Tuning a minibinder against a sugar-nucleotide dehydratase

The target was UDP-N-acetylglucosamine 4,6-dehydratase (inverting), an enzyme from Bacteroidota. The site was a mostly helical surface with an adjoining loop, offering a mix of hydrophobic, polar and charged side chains.

The target sequence, possibly a single domain of the enzyme: MKKILITGGTGFLGRALARKLKEQHHVILCGRNNYLNERVRKVLNCEVIPMDITNMDAVRETLSLTKPDVIIHAAATKYVHLAEQFPNECLDINIKGSQNIARAAIEQNVETVIGISTDKASAQTNSFYGLSKRVMEKLFLLMNDDTKTKFACVRFGNIAWSTGSVFPIWEKMLKENNNLIETTGAHMRRFIFSLDDAAKLVENCLIHIEHTKGKILCPEMKTVHMQDALDCFIELNGGNYKKIPARAGESIDEVMIDSYEVKSTSKIELGGESFFLVHNHTVENPIAEFVSTKNQENLDSSSLKKLLTFETDNIF

The starting 64-residue minibinder: MTKEEYIKKLEELGKEYDIDEELLDLFKKGVKEHSEEEVNKQLIPIIDIMADIYKEYLKRKLKR

Computed backbone of the complex, before any changes:
């Protein structure tokens, strides 16, 4: 049994982690939103502590009082487009907040810190959001080398039904826009997996920390063609759709592991599942090529249908 | 500062703090693809924190 503190713990991923981990661990959730904190505390029956990660004194106080064994750092700017509009908030939360967590964890001799990263951190992105997450990855990996605290990151694509993501937006459009989805991205390919899979990934990173420390753990994610997702969504929910012109700057494909990372990336089996492991050095048996929605297998239709079948929690 | 001056700053920081070439290339791309105003207001603060992270890392390595 460990004491696990989750920054951003009242959010979509944090709540799933709390449900999964509280069976065997003492889970403490941290969040900034008092209303959401209270709701999550009641529904999940978990300890929830208000904490602003951009305030170093608050971080130090919380860690001193709680003395966690493990920190799962999931707090981040929620939306990529908001990061481009409000870059100071992106800087404060995604980088300075992460730096505060890393420093306080080392000061308190926290055993393990796991950072939550994104495929947007790949070398193909030049967005402020993506750059901020890349800096967070480097921060955590560098901190691992010379401290007793073990640092690792997980990097993954989209979580199906995440707040503000495409599936909730489609659902809202059917209800509010005359049973019609207007979409820009049907031609796009994305890495999407379930909330349960995301929580399992983070748990695997923690369980196997002796393999993942100082590295980035990436799942083998399959490609979702958004046209297929849209067709399946309509089949399940009814309605119609209309394609509208794409906004400039949106990529057709995503990159999980860029070409710069290929020589530093190995495959590993953890708990009977296969993962990519990004090292800070060249490895003996690297993967053969970059990992992108261009070159990963498509998700089969039964799995896609399961992905589109969402089980809501009682928080919303 | 001009974009050329920022690229030179990145190269100097990379040498001084042994910053990964891959990360430097990402920031150079960021400088090239944004306006000077955006670089000054948004990208430079990120570059400064990145340099501080590597500087702190090097200090720890030297203490050992």
């Amino acid at each position: 049994m460990k004491k696990i503190l989750i920054t951003g713990g009242t959010g979509f991923l944090g709540r799933a982690l709390a449900r999964k981990l509280k069976e065997q661990h003492h889970v403490i959730l941290c969040g900034r939103n008092n209303y959401l904190n209270e709701r999550v505390r009641k529904v999940l029956n978990c300890e929830v502590i208000p904490m602003d990660i951009t305030n170093m004194d608050a971080v130090r106080e919380t860690l001193s009082l709680t003395k966690p064994d493990v920190i799962i750092h999931a707090a981040a700017t929620k939306y990529v487009h908001l990061a481009e509009q409000f870059p100071n908030e992106c800087l404060d939360i995604n980088i300075k907040g992460s730096q505060n967590i890393a420093r306080a964890a080392i000061e308190q001799n926290v055993e393990t810190v796991i950072g939550i990263s994104t495929d947007k951190a790949s070398a193909q992105t030049n967005s402020f959001y993506g750059l901020s997450k890349r800096v967070m990855e480097k921060l955590f990996l560098l901190m691992n080398d010379d401290t007793k605290t073990k640092f690792a990151c997980v990097r993954f694509g989209n979580i199906a039904w995440s707040t503000g993501s495409v599936f909730p937006i489609w659902e809202k459009m059917l209800k509010e826009n005359n049973n019609l989805i207007e979409t820009t991205g049907a031609h796009m390919r994305r890495f999407i997996f379930s909330l349960d899979d995301a929580a399992k990934l983070v748990e695997n990173c923690l369980i196997h920390i002796e393999h993942t420390k100082g590295k980035i753990l990436c799942p083998e994610m399959k490609t979702v063609h958004m046209q297929d997702a849209l067709d399946c969504f309509i089949e399940l929910n009814g309605g119609n759709y209309k394609k509208i012109p794409a906004r400039a700057g949106e990529s057709i494909d995503e990159v999980m592991i860029d070409s710069y990372e290929v020589k530093s990336t190995s495959k590993i089996e953890l708990g009977g599942e296969s993962f990519f492991l990004v090292h800070n050095h060249t490895v003996e048996n690297p993967i053969a090529e970059f990992v992108s929605t261009k070159n990963q297998e498509n998700l089969d239709s039964s799995s896609l249908k399961k992905l589109l079948t969402f089980e809501t929690d009682n928080i919303f | 500062m001009t974009k050329e001056e920022y690229i030179k700053k990145l190269e100097e920081l990379g040498k001084e703090y042994d910053i990964d070439e891959e990360l430097l290339d990402l920031f150079k791309k960021g400088v090239k693809e944004h306006s000077e105003e955006e670089v000054n207001k948004q990208l430079i603060p990120i570059i400064d924190i990145m340099a501080d992270i590597y500087k702190e890392y090097l200090k720890r390595k030297l203490k050992r």

All structures and binding effects described here were computed, not measured. In each round, a script mutated the best design so far, called the parent.

Round 1 made p.Gln42Lys in the binder's third helix, where the glutamine rested against target Pro87 and Phe128. Against the parent, it likely tied on predicted binding. The lysine kept Phe128 and formed a salt bridge with target Glu84, but gave up Pro87 while contacts shifted elsewhere. The gains and losses may have cancelled, and the parent stayed.

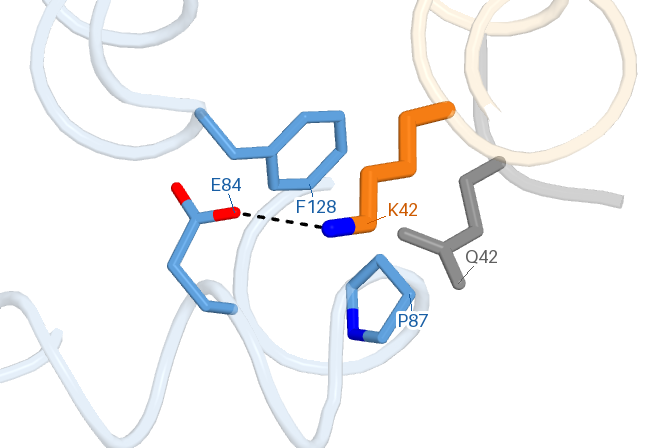
Binder p.Gln42Lys, with the old side chain in gray, the new one in orange, and target Glu84, Pro87 and Phe128 in blue. The close-ups each come from a single predicted structure, whose polar contacts are dashed; the discussion ignores those that don't recur across predictions.

Round 2 tried p.Phe27Gln in the second helix, replacing a ring that lay against target Val135. Predicted binding deteriorated, and the mutation was dropped. The variant could not be placed reliably on the target, but a polar amide was plausibly a poor partner for a hydrophobic valine.

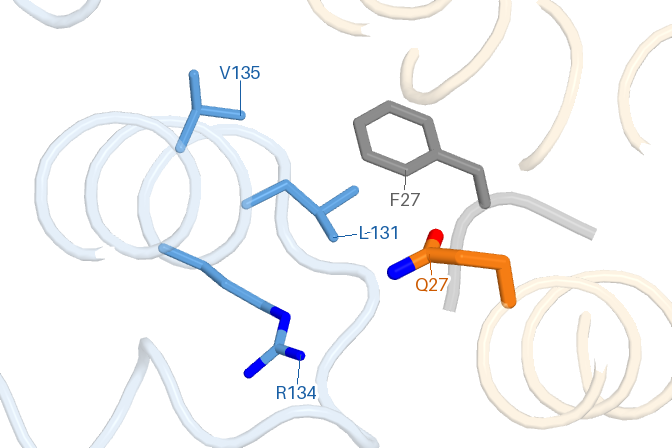
Binder p.Phe27Gln beside target Leu131, Arg134 and Val135.

Round 3 brought p.Arg60Ser, late in the third helix, where the arginine leaned on target Asp146. Following this mutation, the binder was expected to bind about as strongly as before. The serine hydrogen-bonded to the same aspartate, perhaps an even trade, and was not kept.

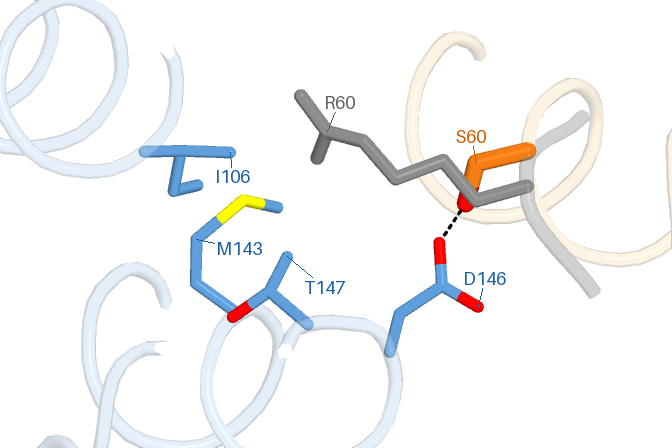
Binder p.Arg60Ser with target Ile106, Met143, Asp146 and Thr147.

Round 4 introduced p.Ile46Tyr in the third helix, where the isoleucine touched target Ile95 and Phe128. Against the parent, it won on predicted binding by a wide margin and was carried forward. The tyrosine kept those contacts, reached target Pro87, Leu91, Leu131 and Ser132, and hydrogen-bonded to the backbone of Pro87 and Leu91. Its ring probably filled space between target helices that isoleucine had left open, with the hydroxyl anchoring its tip.

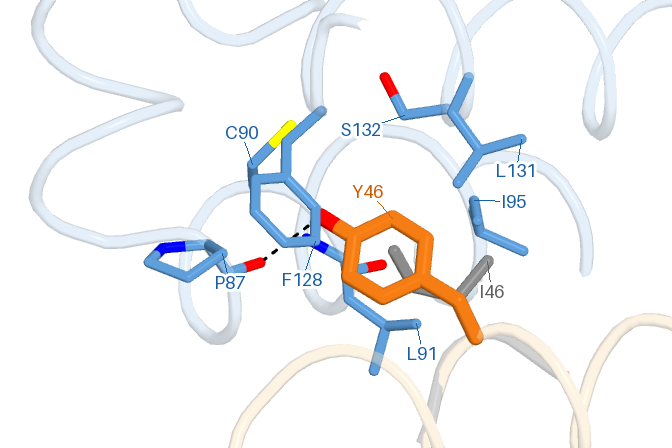
Binder p.Ile46Tyr among target Pro87, Leu91, Ile95, Phe128, Leu131 and Ser132.

Round 5 made p.Leu23Ile in the second helix, where the leucine only grazed target Arg134 and Lys138. Computed binding deteriorated sharply, so leucine stayed. The isoleucine lay against Lys138, but binder Asp20 lost its packing there, and binder Tyr46 lost its packing with Pro87 and its hydrogen bond to Leu91. Isoleucine branches closer to the backbone than leucine, which may have nudged the helices out of their earlier fit.

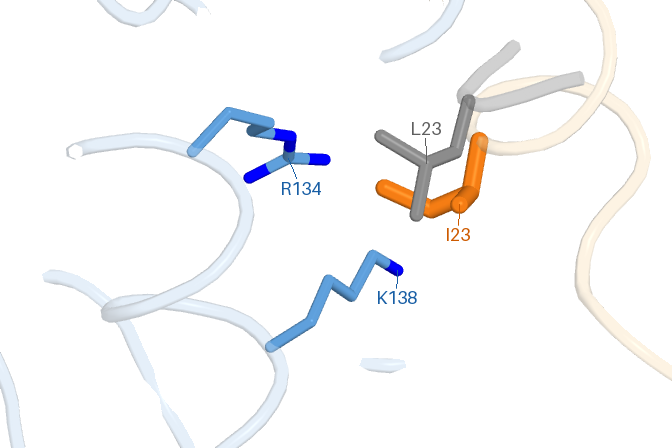
Binder p.Leu23Ile next to target Arg134 and Lys138.

Round 6 combined p.Glu22Ala/p.Leu23Met/p.Ile49Asp. In the second helix, Glu22 formed salt bridges with target Arg134 and Lys138 and touched Tyr260, while Leu23 brushed the same basic pair. In the third, Ile49 met target Ile95 and Lys96. Following these mutations, the binder was predicted to bind far more weakly and was discarded. No dependable pose emerged. Removing salt bridges and putting a charge beside Ile95 were both plausible costs.

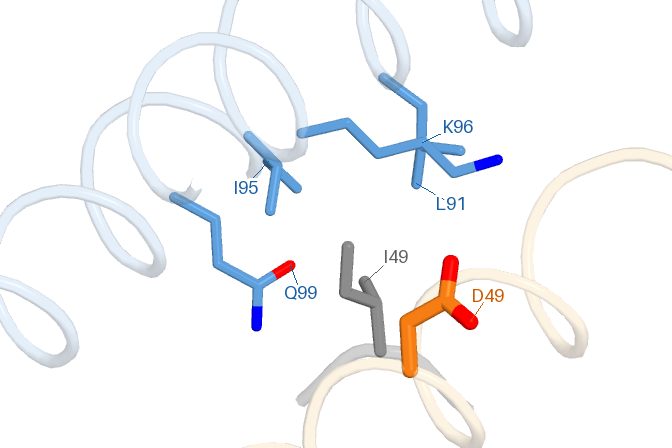
Binder p.Ile49Asp, laid onto the parent's pose, with target Leu91, Ile95, Lys96 and Gln99.

Round 7 tested p.Tyr57His in the third helix. The tyrosine touched target Leu142 and Asp145 and hydrogen-bonded to the latter. Against the parent, the variant likely won on modelled binding, and it became the new parent. Histidine kept Leu142 but moved its packing and hydrogen bond to target Asp146, suggesting that the shorter polar ring suited this acidic edge better.

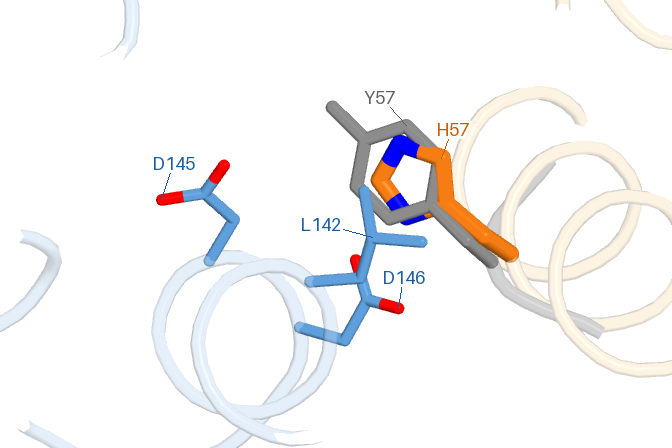
Binder p.Tyr57His facing target Leu142, Asp145 and Asp146.

Round 8 made p.His34Tyr/p.Val39Asp/p.Gln42His. His34, in the loop before the third helix, touched target Phe128. Within that helix, Val39 had no lasting target contact, and Gln42 met Pro87 and Phe128. Predicted binding deteriorated badly, and the parent stayed. With no trustworthy pose, contacts could not explain the loss or assign it to one mutation.

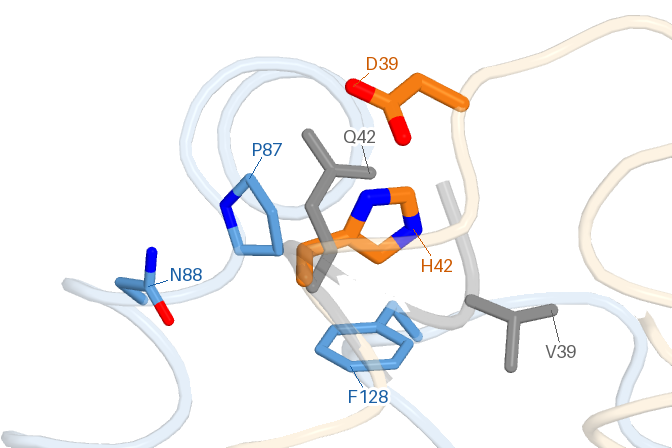
Binder p.Val39Asp/p.Gln42His with target Pro87, Asn88 and Phe128.

Round 9 joined p.Glu22Gln/p.Pro45Phe/p.Tyr46Asn. Glu22 paired with target Arg134 and Lys138, third-helix Pro45 skimmed target Asn88 and Leu91, and Tyr46 sat in its pocket around Leu91 and Phe128. Afterward, the binder was expected to bind much more weakly and was set aside. Its placement was uncertain. Asparagine seemed too small to replace tyrosine, though the lost charge or the added phenylalanine could also have mattered.

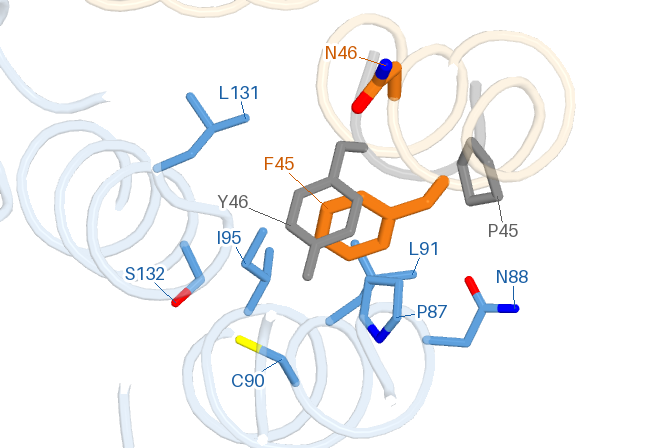
Binder p.Pro45Phe/p.Tyr46Asn, laid onto the parent's pose, with target Pro87, Asn88, Leu91, Ile95 and Leu131.

Round 10 tried p.Glu56Lys in the third helix, where the glutamate formed a salt bridge with target Arg103. Against the parent, it lost heavily on predicted binding and was dropped. The lysine put a positive charge near the arginine, most likely turning attraction into repulsion.

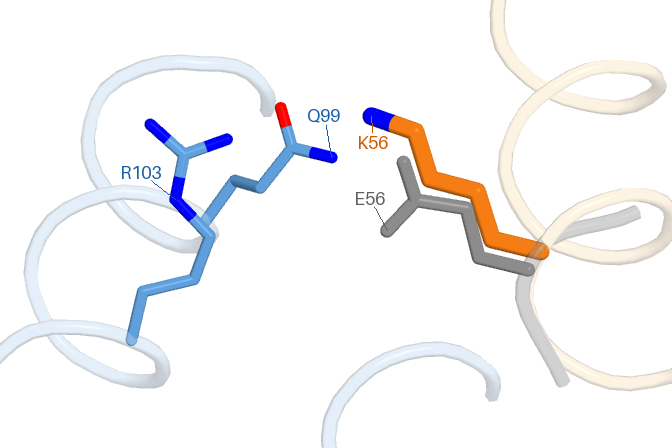
Binder p.Glu56Lys near target Gln99 and Arg103.

Round 11 combined p.Phe27Met/p.Glu33Lys/p.Gln42Ser. Phe27 covered target Leu131 and Val135, Glu33 at the end of the second helix lightly touched target Asn126, and Gln42 met Pro87 and Phe128. Modelled binding deteriorated steeply, leaving the parent in place. No reliable pose was found. Losing the ring at position 27 may have hurt, as in round 2, but its share could not be separated.

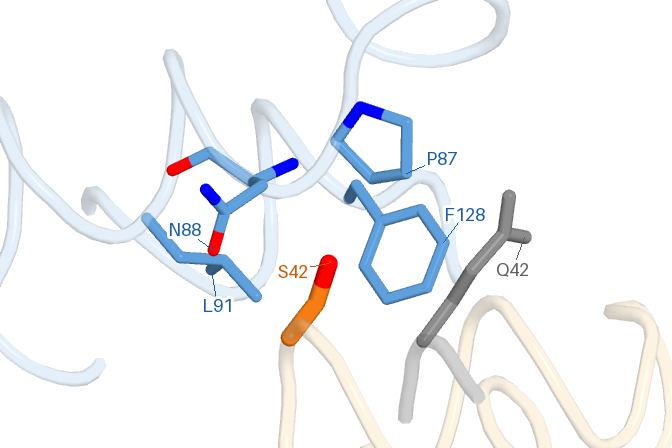
Binder p.Gln42Ser with target Pro87, Asn88, Leu91 and Phe128.

Round 12 made p.His34Tyr alone, at the loop residue resting on target Phe128. Following this mutation, the binder was predicted to bind about as strongly as before, and the parent stayed. Tyrosine kept Phe128 and added hydrogen bonds to target Glu84 and the backbone of Asn126. Such bonds compete with water, which may be why they brought no clear gain.

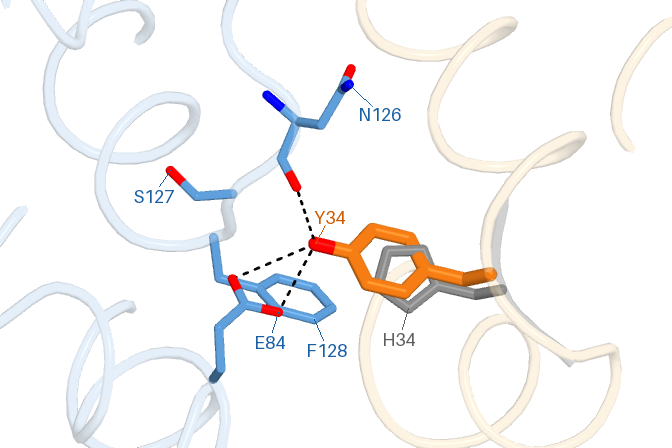
Binder p.His34Tyr beside target Glu84, Asn126, Ser127 and Phe128.

Round 13 brought p.Leu26Gln/p.His34Tyr/p.Gln42His. Leu26, in the second helix, lay against target Ala123, Leu131 and Arg134. His34 and Gln42 both touched Phe128, and Gln42 also met Pro87. Against the parent, the trio likely won on computed binding, and all three were carried forward.

Gln26 kept Ala123 and Leu131 while hydrogen-bonding to the backbone of target Ala121 and Ser122. Tyr34 hydrogen-bonded to Glu84 and the backbone of Phe128, and His42 kept the glutamine's packing partners while adding a hydrogen bond to target Asn88. Pairing packing with polar contacts probably helped, though the credit belonged to the set. Tyr34 and His42 had also appeared in round 8, which cast suspicion on p.Val39Asp there.

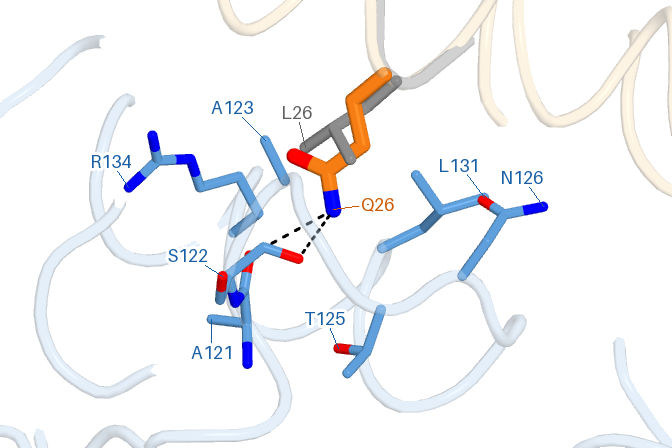
Binder p.Leu26Gln with target Ala121, Ser122, Ala123, Leu131 and Arg134.

Round 14 tested p.Glu22Asp/p.Glu36Ser/p.Val39Asp. Glu22 now paired with target Lys138 and touched Tyr260, while third-helix Glu36 and Val39 made no persistent target contact. Predicted binding deteriorated greatly, and the set was rejected. Asp22 formed salt bridges with both Arg134 and Lys138, and Ser36 and Asp39 still lacked steady partners. However, binder Leu23 lost Arg134, and binder Lys29 lost target Gln124 and Asn126. A charge at position 39 may have disturbed the binder's own fold, though that mutation was never tested alone.

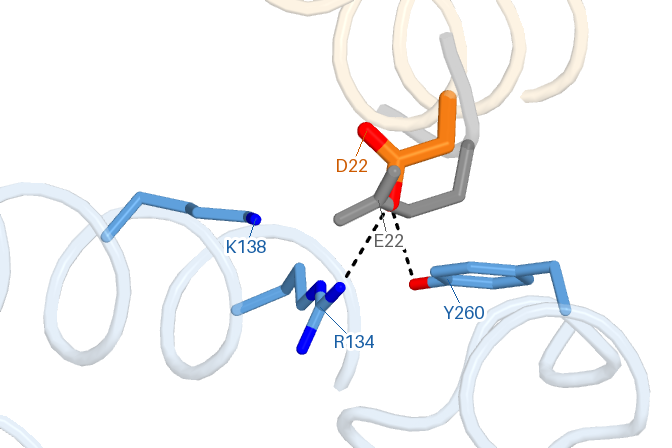
Binder p.Glu22Asp facing target Arg134, Lys138 and Tyr260.

Round 15 made p.Leu23Glu/p.Tyr54Trp/p.Arg60Gln. Leu23 rested on target Arg134 and Lys138, third-helix Tyr54 on Lys138 and Leu142, and Arg60 on Met143 and Asp146, with a salt bridge to the aspartate. Following these mutations, the binder was expected to bind far more weakly, and the parent stood. There was no credible pose to interpret. Since serine had been tolerated at position 60 in an earlier parent, the charge at 23 or the bulk at 54 seemed the likelier cause.

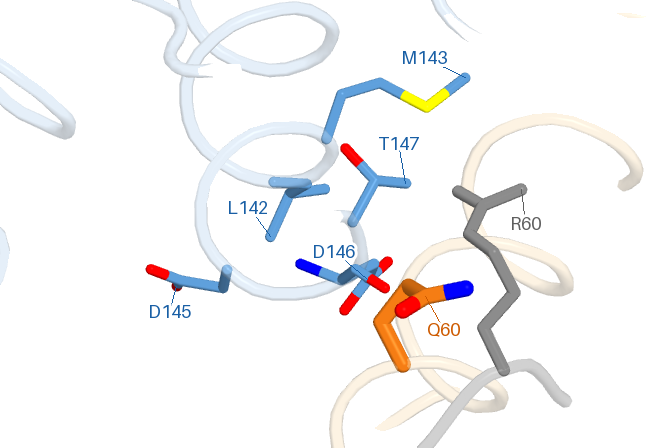
Binder p.Arg60Gln, laid onto the parent's pose, with target Leu142, Met143, Asp145 and Asp146.

The best design was the one from round 13, carrying p.Leu26Gln/p.His34Tyr/p.Gln42His/p.Ile46Tyr/p.Tyr57His. It was predicted to bind far better than the starting design, with a confidently modelled interface.

Its sequence: MTKEEYIKKLEELGKEYDIDEELLDQFKKGVKEYSEEEVNKHLIPYIDIMADIYKEHLKRKLKR

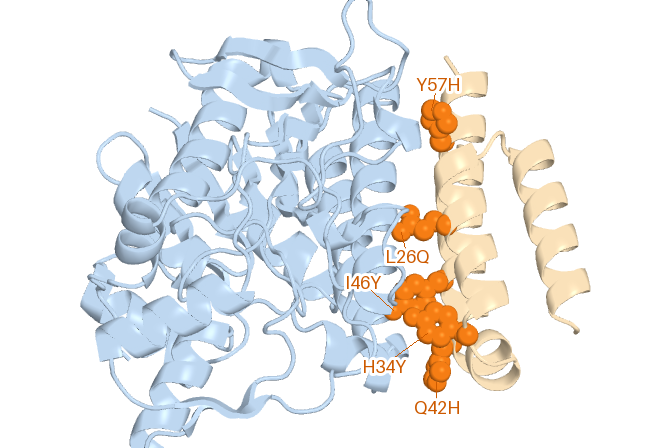
The final complex, with the target in pale blue, the binder in pale orange, and side chains that differ from the start as orange spheres.

Overall, the predictions favored a hydrophobic center edged with matching polar groups. The clearest preference was for tyrosine at binder position 46, filling the pocket by target Leu91, Ile95 and Phe128 and bonding to the backbone. They also favored phenylalanine at 27 over target Val135, histidine at 57 beside target Asp146, and an acid at 56 opposite target Arg103. Binder Gln26, Tyr34 and His42 were favored as a group that both packed and hydrogen-bonded, and an acid at 22 facing target Lys138 looked useful, though it was never isolated.

The predictions disfavored a positive charge at 56, glutamine at 27, and even isoleucine in place of leucine at 23. Aspartate at 39 or 49 and asparagine at 46 also looked best avoided, although that evidence came only from combined mutations.